Researcher: The target is a DUF5666 domain-containing protein from Actinomadura, possibly just one domain of it. The site combines strands with neighbouring loops, and the binder is a nanobody, numbered sequentially along its chain.

Target: MKRKDGFHLATWQRGKITAVSATGVTVRSDDGVSWTWTSDGKTRVRKNGEKSSLKGLASGDQVLVAGERSGGTRTARLIRVPKHR

Starting nanobody: QVQLVESGGGLVQPGGSLRLSCAASGFTLSRYVAAWFRQAPGKEREGVSWLSKSGRSATYVDSVKDRFTISRHNANNTVYLQMNMLKPEDTAIYYCAAGPDLDDDDDDNDGLYWGQGTQVTVSS

Modeller: All structures and outcomes here are computed, with nothing measured in a lab. The site offers hydrophobic side chains, including target Phe7, Leu9, Trp12 and Leu64, and several arginines.

Researcher: The first trial is D103M in CDR3. Binder Asp103 forms a salt bridge with target Arg77. What happens?

Modeller: Computed binding is about the same. Methionine only grazes target Phe7, so the bridge seems dispensable. The starting design remains the current lead.

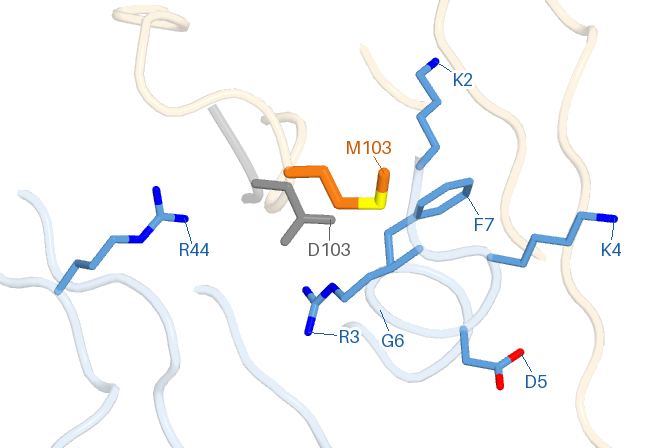
D103M near target Phe7 and Arg44, with the old side chain gray, the new one orange and target residues blue. The close-ups each come from a single predicted structure, whose polar contacts are dashed; the text goes by what most predictions agree on, which may be fewer bonds.

Researcher: What about W50V with G99D? Binder Trp50, in CDR2, rests on target Leu9 and Ala10, while CDR3's Gly99 brushes target Trp12.

Modeller: The pair ranks lower, with no reliable pose. Losing a broad aromatic surface or putting charge beside a hydrophobic ring could each be responsible.

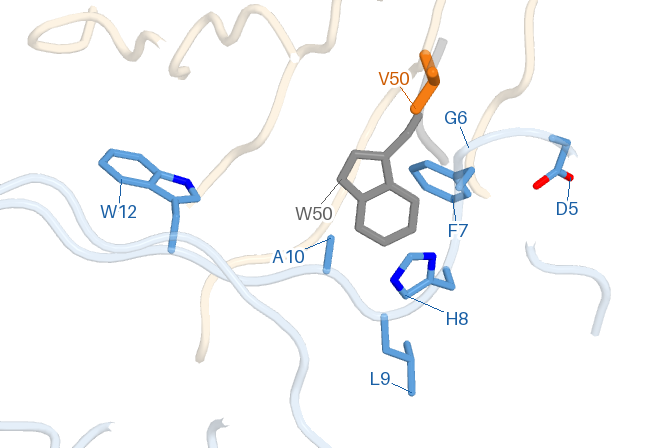
W50V near target Phe7, Leu9 and Ala10.

Researcher: And P100D? This CDR3 proline lies against target Leu64.

Modeller: It is predicted to bind more weakly, and its placement is uncertain. Aspartate probably suits that nonpolar neighbour poorly, and it lacks proline's backbone restraint.

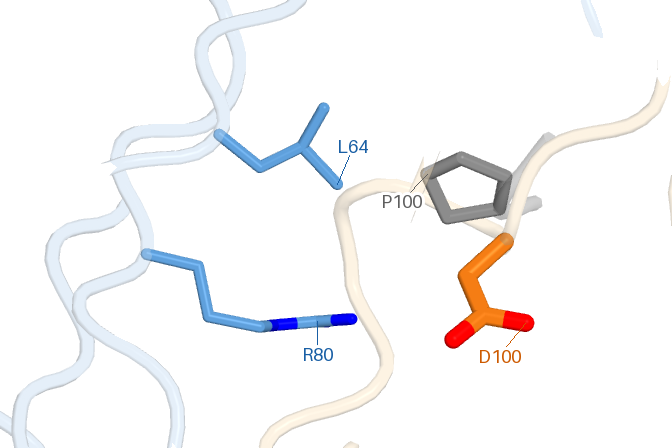
P100D overlaid on the earlier pose, near target Leu64 and Arg80.

Researcher: Next is L102I in CDR3. The leucine touches target Ala66, with a backbone hydrogen bond to target Arg44.

Modeller: Computed binding goes up, making this the current lead. Isoleucine keeps both contacts and adds target His8 and Arg77. Branching closer to the backbone may fit this spot better.

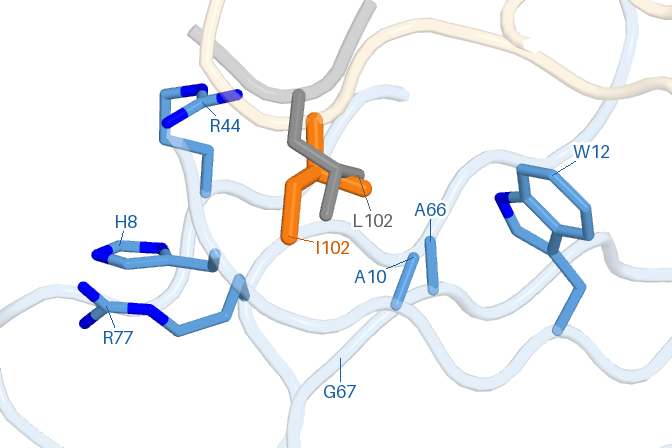
L102I among target His8, Arg44, Ala66 and Arg77.

Researcher: How about A98E with D103K, both in CDR3? Ala98 skims target Trp12, and Asp103 now only skims target Phe7, His8 and Arg44.

Modeller: The ranking hardly moves, so neither is kept. Glutamate finds no lasting partner and lysine just brushes target Asp5 and Gly6, which may explain why the charges matter little.

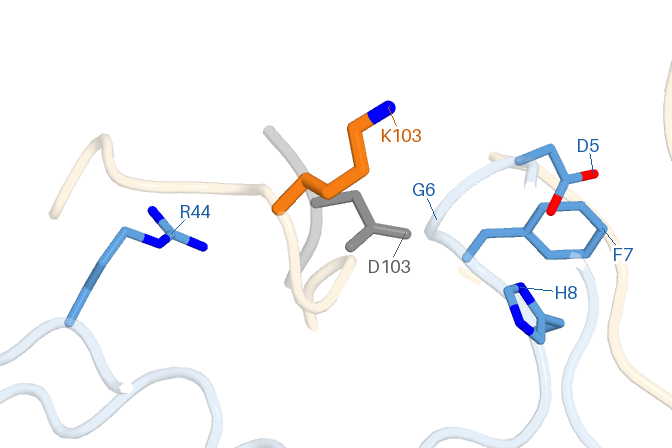
D103K near target Asp5 and Gly6.

Researcher: And G111I? This CDR3 glycine makes slight contact with target Arg14 and Leu64.

Modeller: The calculation disfavors it and gives no dependable pose. The loop may need glycine's small size or flexibility here.

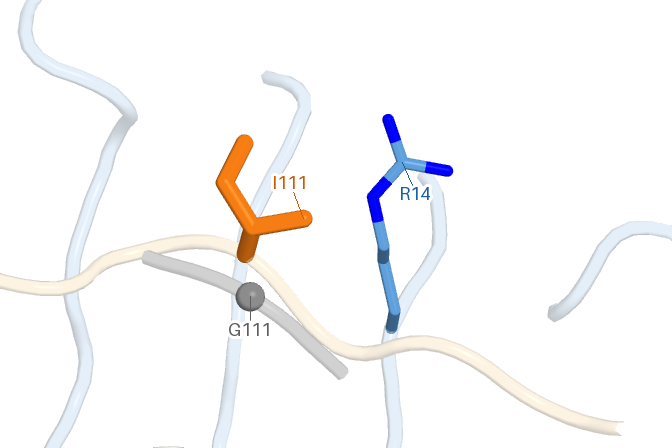
G111I beside target Arg14.

Researcher: Now D107W with L112I in CDR3. Asp107 has a backbone hydrogen bond to target Arg80, and Leu112 sits against target Trp12, Gln13, Arg14 and Leu64.

Modeller: This is predicted to bind much more tightly and becomes the current lead. Trp107 lies on target Leu78 and Arg80. Ile112 adds target Val65 and a backbone hydrogen bond to Arg14. The pose shifts, bringing binder framework Arg45 to target Asp31 and Trp35 while some earlier contacts disappear. Better hydrophobic coverage is plausible, but neither swap can take sole credit.

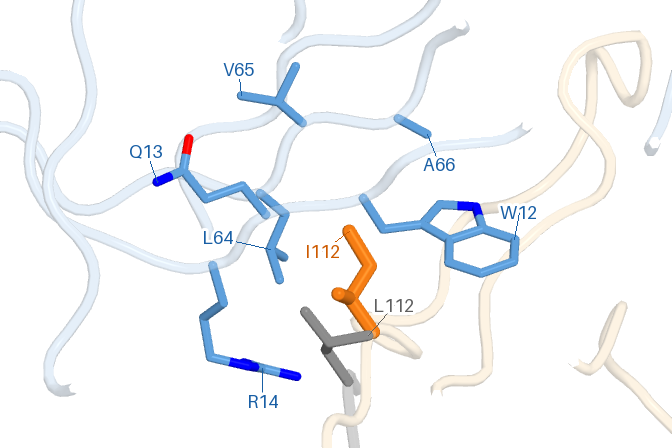
L112I among target Trp12, Gln13, Arg14, Leu64 and Val65.

Researcher: What of W50Y with CDR3's Y113W? Binder Trp50 now spans target Phe7 through Ala10 and hydrogen-bonds to Ala10's backbone. Tyr113 grazes target Arg14.

Modeller: Computed binding goes down. Tyr50 keeps only the packing on target Leu9 and Ala10, while Trp113 still just grazes Arg14. The smaller ring at 50 is the likelier cause, though it is not isolated.

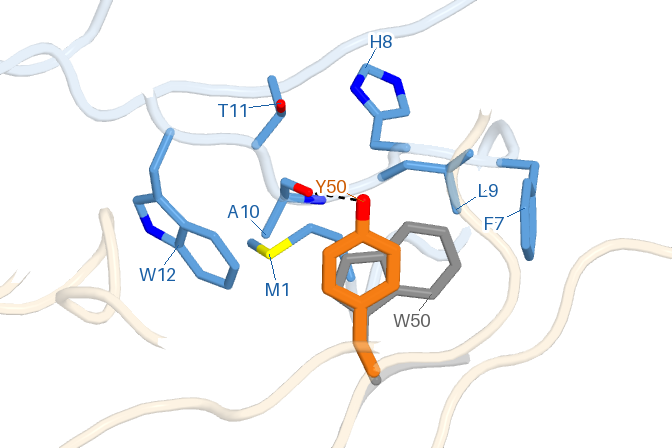
W50Y near target Phe7, His8, Leu9 and Ala10.

Researcher: And I112F? The isoleucine contacts target Trp12, Gln13, Leu64 and Val65, with that backbone bond to Arg14.

Modeller: It ranks far lower. Phenylalanine retains only target Trp12 and Leu64, and binder framework Glu44 loses its salt bridges to target Arg69 and Arg74. The ring may be too bulky to let the loop settle.

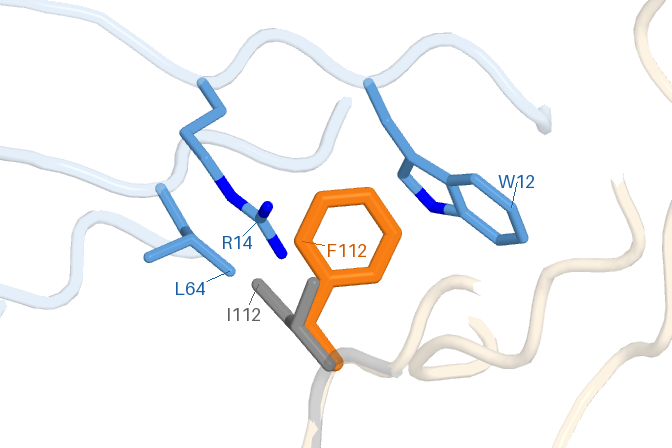
I112F near target Trp12, Arg14 and Leu64, with the old binder overlaid on the new pose.

Researcher: Then P100E with Y113S? Binder Pro100 now touches target Trp12 and Ala66, with a backbone hydrogen bond to Trp12. Tyr113 remains at the edge of target Arg14.

Modeller: The pair is strongly disfavored by the calculation, with no trustworthy pose. That echoes P100D, suggesting an acid fits poorly there, although serine may contribute.

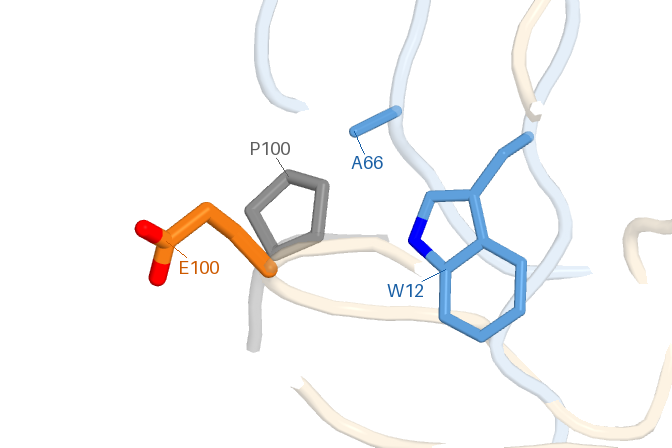
P100E overlaid on the earlier pose, near target Trp12 and Ala66.

Researcher: What does N109W do in CDR3? The asparagine has a backbone hydrogen bond to target Arg80.

Modeller: It is expected to hurt badly. Tryptophan keeps the bond and packs against target Leu64, Leu78 and Arg80, but binder Val33 and Ser52 lose target Phe7, and binder Arg45 loses target Trp35. The local gain may come at the cost of the wider fit.

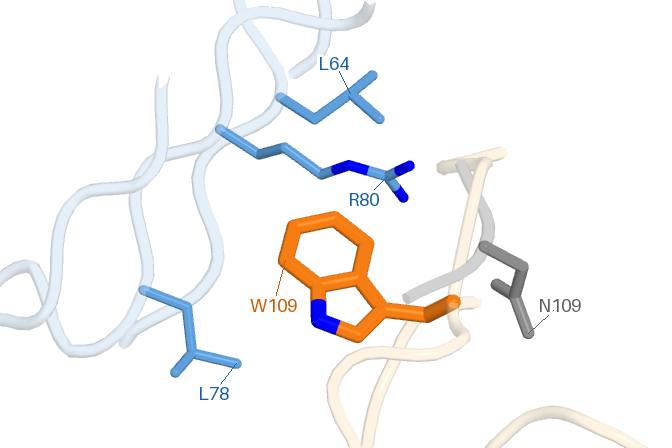
N109W beside target Leu64, Leu78 and Arg80.

Researcher: Consider D103G with D108E in CDR3. Asp103 now contacts target Gly6 and salt-bridges to Arg3. Asp108 bridges to target Arg46 and has a backbone hydrogen bond to Arg80.

Modeller: The pair ranks higher and becomes the current lead. Glu108 keeps both interactions, Gly103 hardly meets the target, and binder Thr59 gains target Phe7, though binder Asp105 loses its bridge to target Arg44. Flexibility or longer reach might help, but the contacts do not settle it.

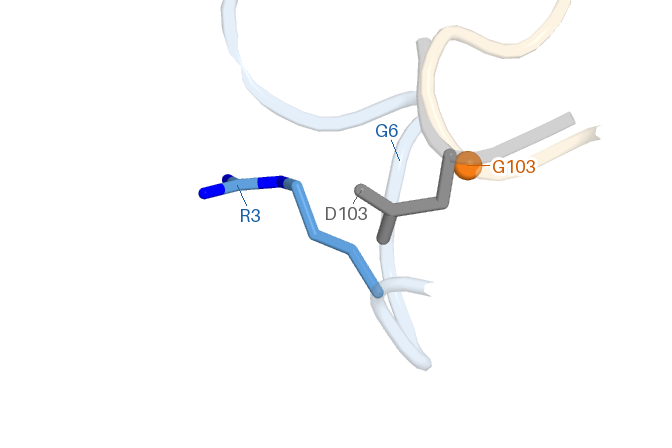
D103G near target Arg3 and Gly6.

Researcher: And V33D with G103D? CDR1's Val33 sits against target Phe7 and Trp12, while Gly103 brushes target Lys2, Arg3 and Gly6.

Modeller: Computed binding drops sharply. Asp103 regains target Arg3, but Asp33 loses target Phe7, and binder Trp50 loses target Phe7, Leu9 and its bond to Ala10. Earlier leads tolerate Asp103, so I suspect mainly the charge placed between aromatic rings.

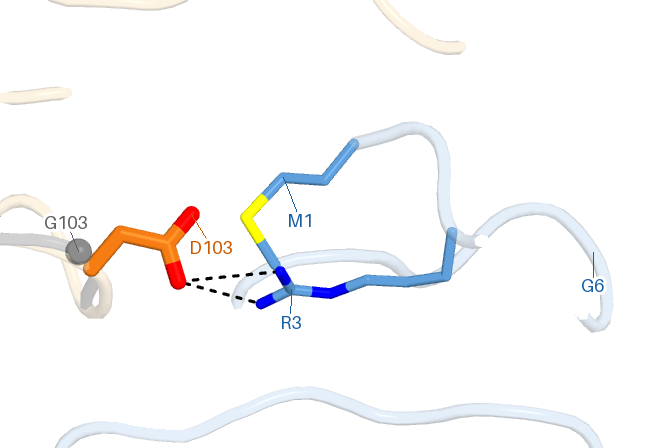
G103D near target Met1, Arg3 and Gly6.

Researcher: How about S52Y with G99V? CDR2's Ser52 touches target Phe7, and binder Gly99 lightly meets target Trp12.

Modeller: This ranks much lower, with no convincing pose. Either larger side chain could crowd the target's rings.

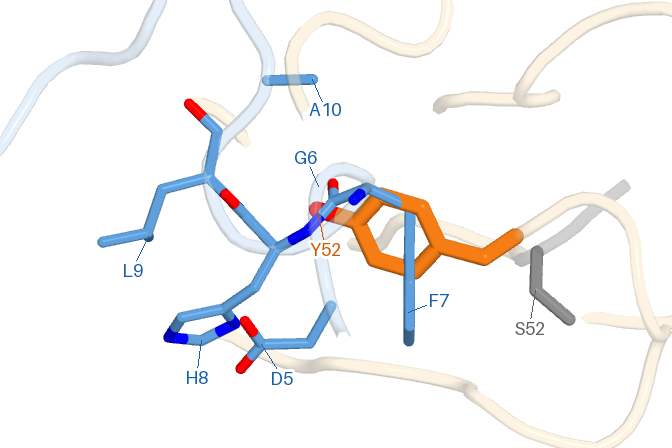
S52Y overlaid on the earlier pose, near target Gly6, Phe7 and His8.

Researcher: And G99F with I112L? Binder Gly99 borders target Trp12, while Ile112 contacts target Trp12, Gln13 and Leu64 and has its backbone bond to Arg14.

Modeller: It is predicted to bind far more weakly. The pose shifts: Phe99 meets target Leu9, Leu112 meets target Leu64 and Ala66, and binder Val33 and Ala35 lose target Trp12. Bulk at 99 may displace the binder, though restoring leucine could also cost.

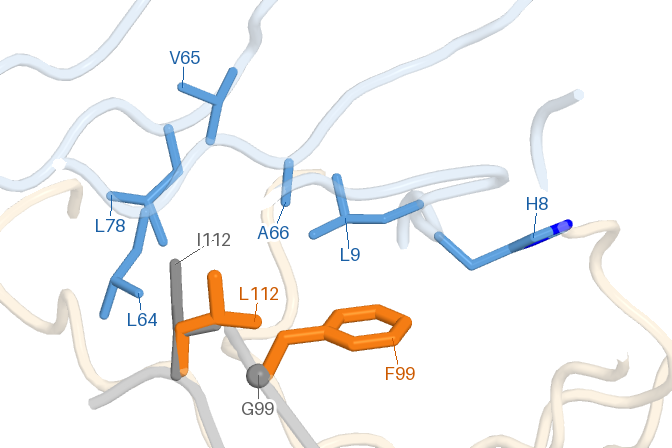
G99F and I112L near target Leu9, Leu64 and Ala66, with the old binder overlaid on the new pose.

Researcher: What about A35I with G99W? CDR1's Ala35 rests on target Trp12, which binder Gly99 only brushes.

Modeller: The pair is expected to hurt greatly, and no pose is reliable. Both swaps probably take up room that target Trp12 needs.

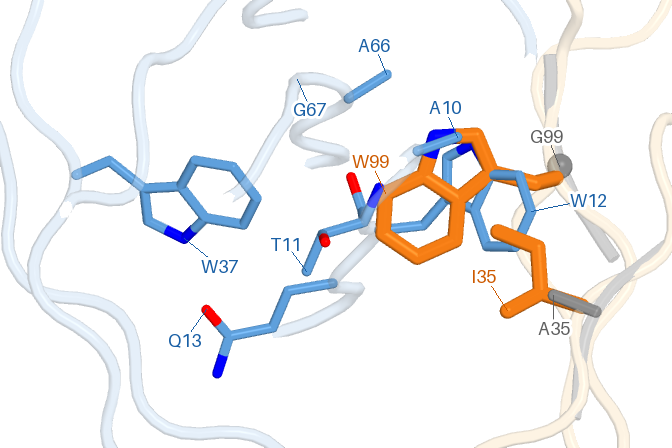
A35I and G99W overlaid on the earlier pose, near target Ala10, Thr11 and Trp12.

Researcher: Which design is best overall?

Modeller: The one carrying L102I, D103G, D107W, D108E and L112I. It ranks far above the start, with a confidently predicted interface.

Final nanobody: QVQLVESGGGLVQPGGSLRLSCAASGFTLSRYVAAWFRQAPGKEREGVSWLSKSGRSATYVDSVKDRFTISRHNANNTVYLQMNMLKPEDTAIYYCAAGPDIGDDDWENDGIYWGQGTQVTVSS

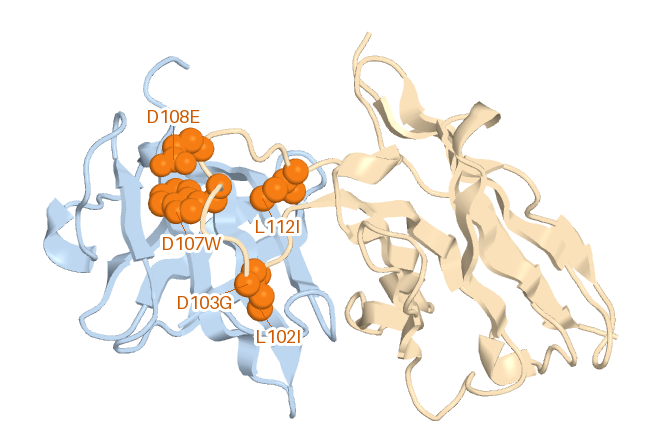
The final complex, with the target pale blue, the binder pale orange and changed side chains as orange spheres.

Researcher: So what does this target want from a binder?

Modeller: The predictions favor compact binder residues around target Trp12: Val33, Ala35, Gly99 and Pro100. They favor binder Trp50 across target Phe7 to Ala10, Ile102 against target Ala66 and Arg77, and Ile112 between target Trp12 and Leu64. Binder Trp107 covers target Leu78, while binder Glu44, Arg45 and Glu108 supply salt bridges. Binder position 103 needs no charge.

They disfavor an acid at binder position 100, bulk at 109 or 111, and phenylalanine at 112. With less certainty, because those swaps come in pairs, they also argue against charging 33, shrinking 50, or enlarging 35, 52 or 99.